Scientist: The target is a lipocalin-like domain-containing protein from the Terrabacteria group, possibly just one domain of it: MERRTPFVGTWDVVSSPDFDYDYLSMEVAPYVRLRQEGGRIVGNYQVGLQTGNLDGWLEGADRVVFSFEGMDELDPVNGAGTLSLKDDRLTFVLRYHQGDGFTYECERRR

The starting design is a 71-residue minibinder: MPETARRAASVLSNSSDRAFEHFLRRAERRYDRLVRELAAAGGPDERIEEYIEYTAELIEGLREARARRQQ

The two are predicted to dock like this:
């Protein structure tokens, strides 16, 4: 099957239950950029002062389970997470190794 | 970098309790790590010292914000 999943593209982070938008947009308009590489979903993101990359797999039609690694200012970070798609809205969740989980709501960038 | 610490503490003051405490804990751990790295360097290290100063300012800002958040 060579059809692209609906996950592929650039997604703007528009809100979070965990962070005010002023934090999320401190350096750049916050985003998640996703690609498909064979059977994998890969990407890169920036939310607030954290940049990172993710690598994962489709789990069903509308969910990706991934691992991530990156830097948050001076701190290396890593963990797992999920992407969930409903009605062109992407819910992006980062769950840190030995740490908390944070949720970001995203809309597709035109 | 020092302006980033004050700004980060300010905007994080409006985060959820979980996010706020996560960043305060992380900053405190970073400070301890940087102090150990400086000691292991065996002498002055301007870059590590700058990061320690930045992190200390961030912690101070977050602790002040925590005091204001209590209610």
């Amino acid at each position: 099957m060579e059809r692209r999943t609906p996950f592929v593209g650039t997604w703007d982070v528009v809100s979070s239950p965990d962070f005010d938008y002023d934090y999320l947009s401190m350096e750049v308009a916050p985003y998640v950029r996703l690609r498909q590489e064979g059977g994998r979903i890969v990407g890169n993101y920036q939310v607030g002062l954290q940049t990172g990359n993710l690598d994962g797999w489709l789990e069903g039609a509308d969910r990706v389970v991934f691992s991530f690694e990156g830097m948050d200012e001076l701190d290396p970070v890593n963990g797992a997470g999920t992407l969930s798609l409903k009605d062109d809205r992407l819910t992006f969740v980062l769950r840190y190794h030995q740490g908390d989980g944070f949720t970001y709501e995203c809309e597709r960038r035109r | 970098m020092p302006e980033t610490a004050r700004r980060a503490a300010s905007v994080l003051s409006n985060s959820s309790d979980r996010a706020f405490e996560h960043f305060l804990r992380r900053a405190e751990r970073r400070y301890d790590r940087l102090v150990r790295e400086l000691a292991a360097a065996g002498g002055p290290d301007e870059r590590i010292e700058e990061y320690i100063e930045y992190t200390a300012e961030l912690i101070e800002g977050l602790r002040e914000a925590r005091a204001r958040r209590q209610q």

How does it sit?

Colleague: All the structures and binding changes here are computed, not measured. The binder's first helix lays Val11 and Leu12 across a patch formed by the target's Phe19, Tyr23 and Met26. In the following loop, binder Ser16 hydrogen-bonds to target Asp18. The second helix rests Ala19 and Phe23 against target aromatic rings, while its Arg26, Arg30 and Arg33 form salt bridges along the target's acidic stretch of Asp72, Glu73 and Asp75. From the third helix, Tyr51 reaches target Leu74 and Tyr54 reaches target Glu73. This is our reference until something improves on it.

Scientist: Would Asn14Asp with Arg30Phe strengthen the binder's grip?

Colleague: No, the predicted grip is far weaker. Binder Asn14 only grazes target Asp20, but Arg30 pairs with the target's Glu73 and Asp75. Losing that positive charge while adding an acid may be costly, though the new design has no reliable placement to inspect.

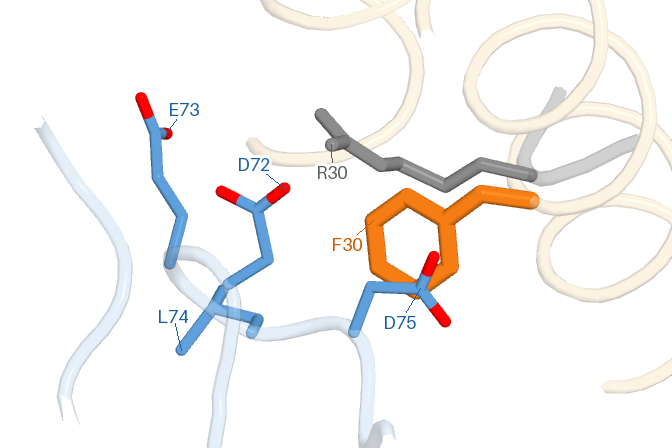
Arg30Phe beside target Asp72, Glu73, Leu74 and Asp75, with the old side chain gray, the new one orange and target residues blue. Dashes in these pictures mark polar contacts in a single prediction; the description keeps to bonds found in a majority of the models.

Scientist: True or false: Arg30Asn with Tyr51Ala would outperform the reference.

Colleague: False, it is predicted to underperform. The short, neutral asparagine gives up the salt bridges and only brushes target Asp75. Binder Ala51 still touches target Leu74, so I suspect the missing arginine, although the smaller side chain at 51 could contribute.

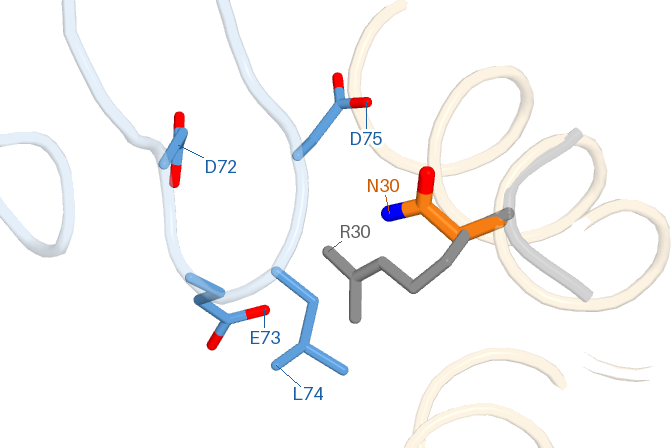
Arg30Asn near target Glu73, Leu74 and Asp75.

Scientist: Does Leu12Val with Arg30Tyr do anything to binding at all?

Colleague: Yes, it greatly weakens predicted binding, and the binder's position becomes uncertain. Valine may fall short of the target's Phe19 and Tyr23, which leucine reaches, and tyrosine has no positive charge for the acidic stretch.

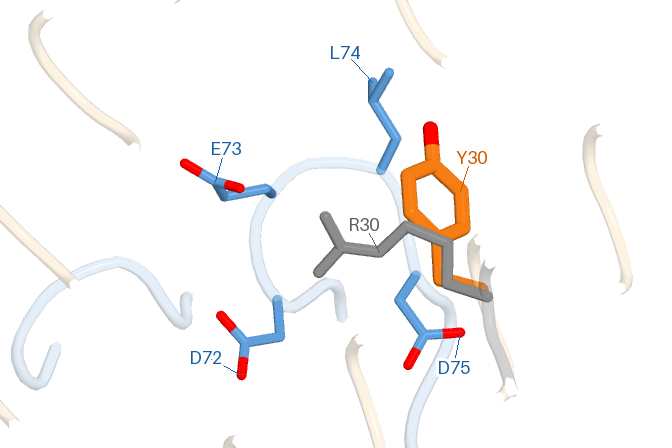
Arg30Tyr with target residues Asp72 through Asp75.

Scientist: Would Val11Ile with Arg30Glu tighten the grip?

Colleague: No, the computed grip is much weaker, with no trustworthy bound arrangement. Isoleucine adds bulk where valine meets the target's Asp22, Tyr23 and Met26. Glutamate is the more obvious suspect, since it could repel the very acids that arginine attracts.

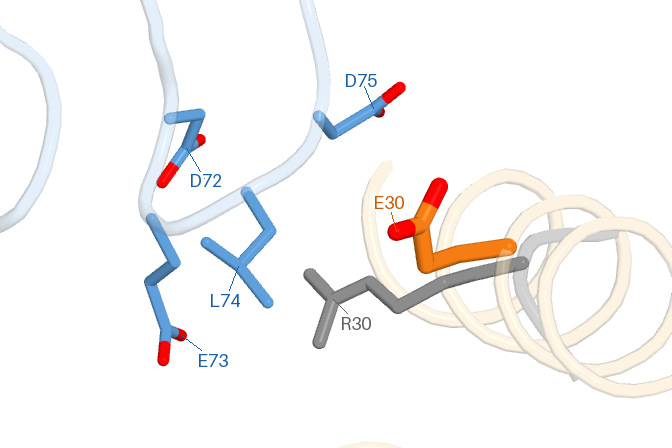
Arg30Glu alongside target Asp72, Glu73 and Asp75.

Scientist: True or false: Leu12Asn with Arg30Lys would beat the reference.

Colleague: False, it is expected to fall far behind, and its contacts cannot be read reliably. Lysine keeps the charge but lacks arginine's broad hydrogen-bonding group, while asparagine puts a polar amide where leucine meets aromatic rings. Either could hurt.

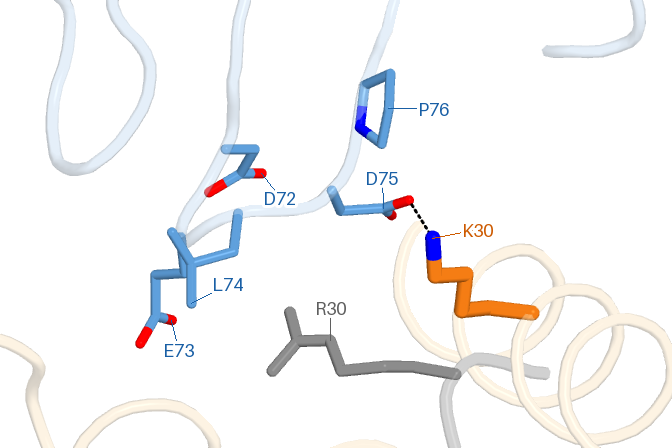
Arg30Lys with target residues Asp72 through Pro76.

Scientist: Does Val11Ala with Ser16Ala change binding at all?

Colleague: Not really, the prediction is neutral. Binder Ala11 loses target Asp22 but still meets Tyr23 and Met26. Binder Ala16 loses serine's side-chain hydrogen bond to target Asp18 but keeps the backbone one, and neighboring Ser15 gains a bond to the backbone of target Asp20. That may be enough to cover the losses. The starting design remains the reference.

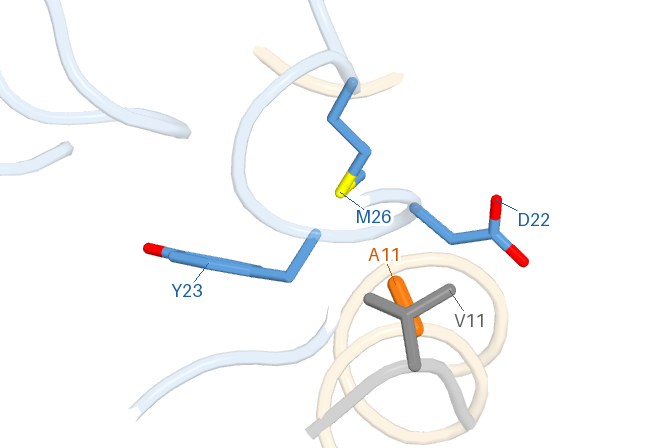
Val11Ala beside target Asp22, Tyr23 and Met26.

Scientist: Would Leu12Asn with Phe23Tyr strengthen the hold?

Colleague: No, it weakens the modelled hold. The binder's new tyrosine hydrogen-bonds to the target's Tyr23 and Asp72, which phenylalanine cannot do. However, binder Asn12 scarcely reaches the rings that leucine covers, and Val11 loses target Met26. The poorer packing of the first helix seems to outweigh the new bonds.

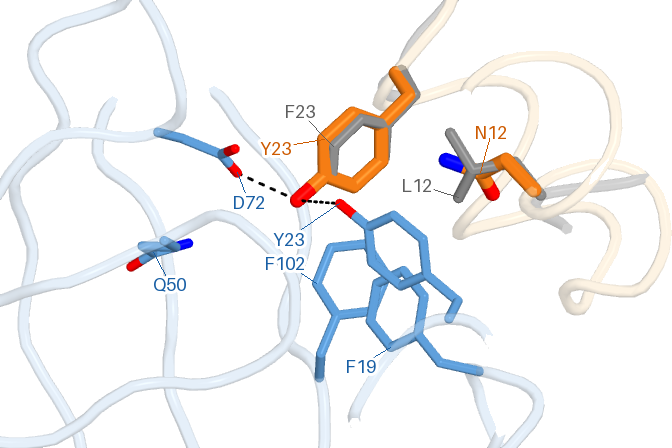
Phe23Tyr and Leu12Asn among target Phe19, Tyr23 and Asp72.

Scientist: True or false: Ser15Ala with Phe23Lys would outperform the reference.

Colleague: True, it is predicted to bind better. Like phenylalanine, binder Lys23 lies against the target's Phe19 and Tyr23, but it adds a hydrogen bond to that tyrosine and a salt bridge to target Asp72. A hydrocarbon chain with a charged tip plausibly suits this border between rings and acids. Binder Ala15 touches target Phe19 more lightly than serine does. Elsewhere, binder Asn14 gains a hydrogen bond to target Asp20, and Arg30 settles against target Glu73. Neither substitution is tested alone, and both carry forward in the new reference.

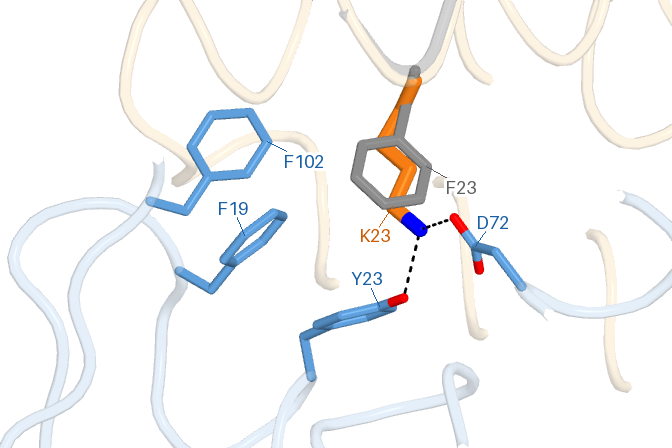
Phe23Lys among target Phe19, Tyr23, Asp72 and Phe102.

Scientist: Does Asn14Tyr with Tyr54Phe do anything to binding?

Colleague: Yes, it weakens predicted binding. Binder position 14 loses its hydrogen bond to target Asp20. Without the hydroxyl, position 54 loses its bond to target Glu73 and leans on Leu74 instead. Binder Arg33 also lets go of the target Leu74 backbone. A new salt bridge from binder Lys23 to target Glu73 apparently fails to compensate.

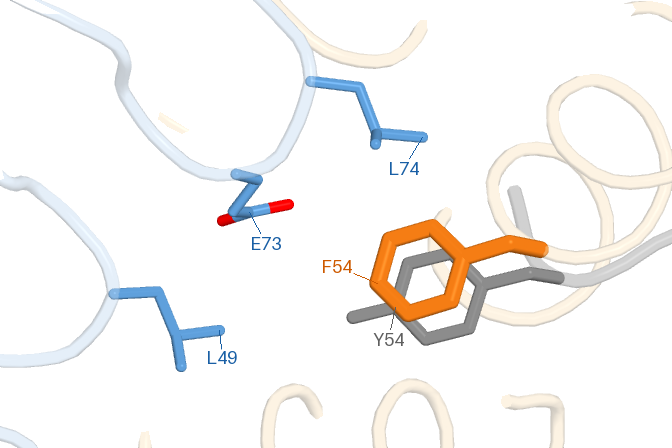
Tyr54Phe near target Leu49, Glu73 and Leu74.

Scientist: Would Arg26Lys with Leu58Ile improve the grip?

Colleague: No, the computed grip weakens. Binder Lys26 stays against target Asp75 but misses arginine's salt bridge to Asp72. Position 58, in the binder's third helix, only skims target Glu73 with either side chain. The lost bridge is the visible difference, though that doesn't establish it as the cause.

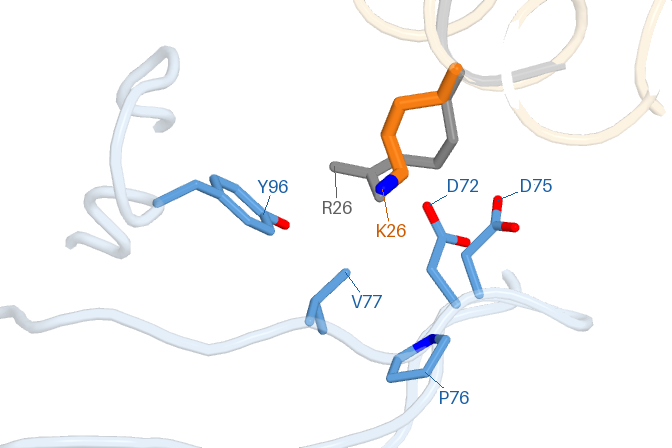
Arg26Lys near target Asp72, Asp75 and Tyr96.

Scientist: True or false: His22Gln with Arg26Leu would bind better than the reference.

Colleague: False, the two are predicted to roughly tie, so the reference stays. Binder Gln22 keeps histidine's contacts with target Tyr96 and Phe102, and its hydrogen bond to target Asp100 now goes to the backbone. Binder Leu26 hardly reaches target Asp72 or Asp75. So that salt bridge looks dispensable here, and its loss alone doesn't explain the preceding design.

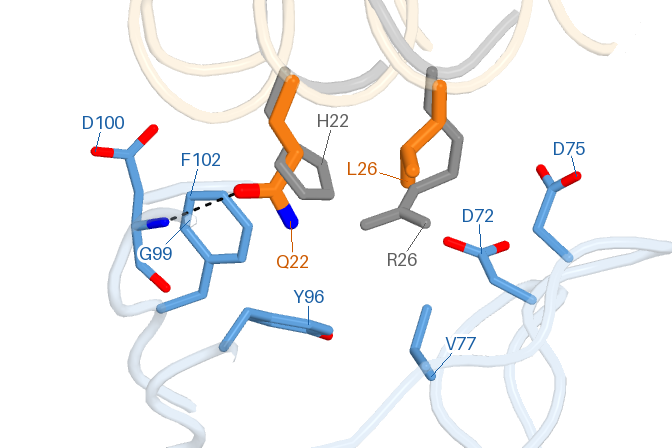
His22Gln and Arg26Leu with target Asp72, Asp75, Tyr96, Asp100 and Phe102.

Scientist: Does Lys23Glu with Tyr54Val affect binding at all?

Colleague: Yes, modelled binding is weaker. Binder Glu23 still touches target Phe19, but trades lysine's hydrogen bond and salt bridge for a negative charge near target Asp72 and Glu73. Binder Val54 loses target Glu73 and finds no lasting partner. Repulsion and lost contact probably both count, even though binder Arg26 gains a salt bridge to Glu73 and a hydrogen bond to the Asp72 backbone.

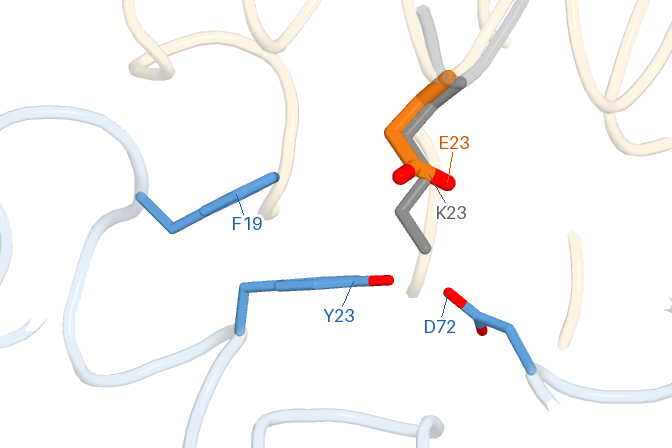
Lys23Glu beside target Phe19, Tyr23 and Asp72.

Scientist: Would Leu12Pro with Arg33Phe strengthen the grip?

Colleague: No, it is predicted to weaken it greatly. Binder Pro12 keeps target Tyr23 but loses Phe19. Binder Phe33 gives up both the salt bridge to target Asp75 and the hydrogen bond to the Leu74 backbone. Contacts also shift nearby: binder Arg7 and Ala8 leave target Met26 as Ser10 takes it up, and binder Ser13 and Asn14 make new bonds to target Asp20. That suggests proline, which lacks a backbone amide hydrogen, disturbs the first helix.

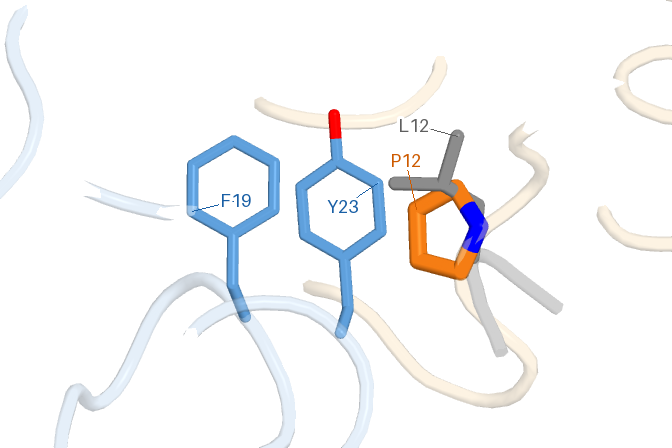
Leu12Pro beside target Phe19 and Tyr23.

Scientist: True or false: Arg18Val with Ala19Val would outperform the reference.

Colleague: False, its expected binding is far worse, and no dependable complex emerges. In the reference, binder Arg18 hydrogen-bonds to the backbone of target Gly101, and binder Ala19 nestles among target Asp18, Phe19 and Phe102. Valine's side chain cannot make that bond at 18 and may be too bulky at 19.

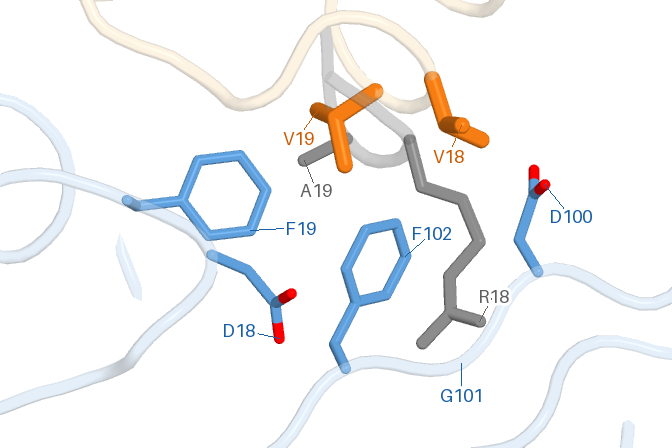
Ala19Val and Arg18Val among target Asp18, Phe19, Gly101 and Phe102.

Scientist: Does Leu12Tyr with Arg26Glu make any difference?

Colleague: Yes, it weakens computed binding. Binder Tyr12 retains leucine's aromatic partners, but neighboring Val11 loses target Asp22 and Met26, perhaps displaced by the larger ring. Binder Glu26 replaces a salt bridge with a negative charge near target Asp75, which is probably repulsive.

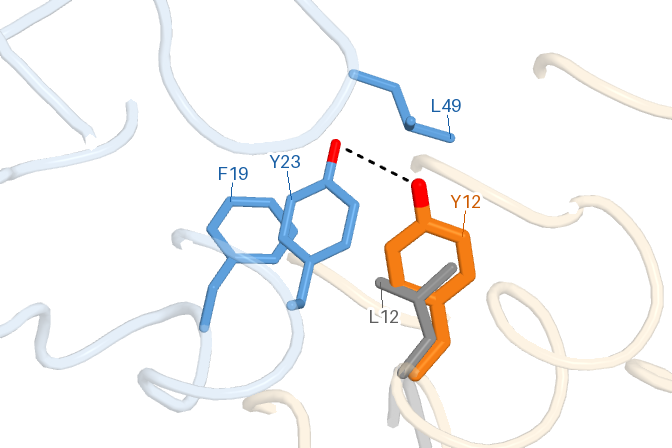
Leu12Tyr near target Phe19, Tyr23 and Leu49.

Scientist: Would Arg18Phe with Ala19Glu give a firmer hold?

Colleague: No, the predicted hold is far weaker. The binder cannot be placed with confidence, so I can only reason from the reference. Phenylalanine cannot replace arginine's hydrogen bond, and glutamate would bring both bulk and negative charge next to target Asp18.

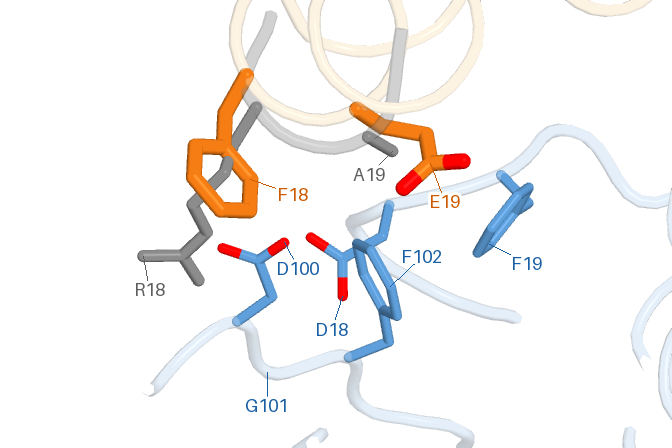
Ala19Glu and Arg18Phe among target Asp18, Phe19, Asp100 and Phe102.

Scientist: True or false: Ala8Leu with Arg26His would beat the reference.

Colleague: True, it is predicted to bind better. In the binder's first helix, Ala8 touches only target Met26, whereas leucine also reaches target Tyr23 and Leu49. Binder His26 loses the bridge to target Asp72 and merely grazes Asp75. Binder Val11 also loses target Asp22, and Asn14 its bond to target Asp20. The wider hydrophobic contact plausibly outweighs these losses, although its effect isn't isolated. Both substitutions carry forward.

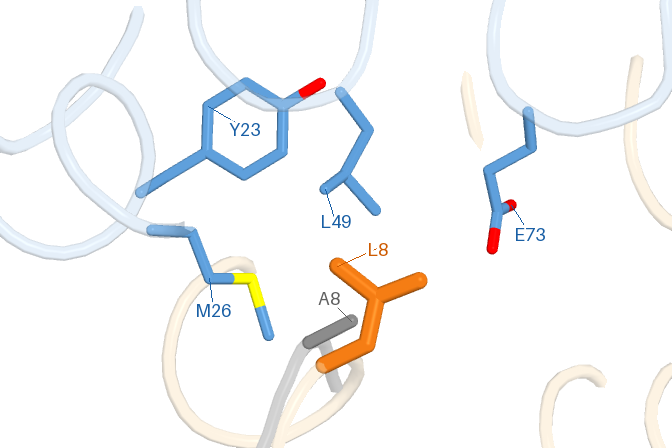
Ala8Leu among target Tyr23, Met26 and Leu49.

Scientist: Which design is best overall?

Colleague: The one carrying Ala8Leu, Ser15Ala, Phe23Lys and Arg26His: MPETARRLASVLSNASDRAFEHKLRHAERRYDRLVRELAAAGGPDERIEEYIEYTAELIEGLREARARRQQ

Its predicted binding is far better than the starting design's, and its interface is modelled with confidence.

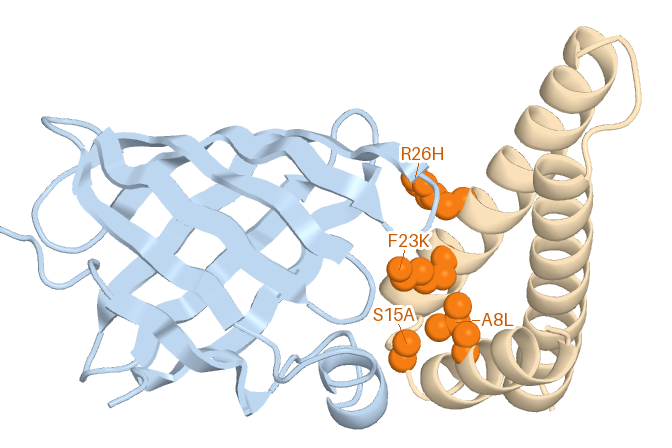
The whole final complex, with the target pale blue, the binder pale orange and side chains that differ from the start as orange spheres.

Scientist: So what does this target want from a binder?

Colleague: The predictions favor hydrophobic side chains over the target's Phe19, Tyr23, Met26 and Leu49: leucine at binder positions 8 and 12, with valine or alanine at 11. In the binder's second helix, they favor a small alanine at 19 and lysine at 23, where the target's rings meet its acids. Arginines at binder positions 30 and 33 and tyrosine at 54 serve the acidic stretch, while binder Arg18, His22 and Arg25 gather around target Asp100. Binder position 26 looks more flexible, accepting histidine or leucine in the combinations tried.

They argue against acids at binder positions 19, 23, 26 and 30, proline in the first helix, extra bulk at 19, and replacing Leu12 or Arg30. Because the substitutions all come in pairs, each of these preferences remains an inference.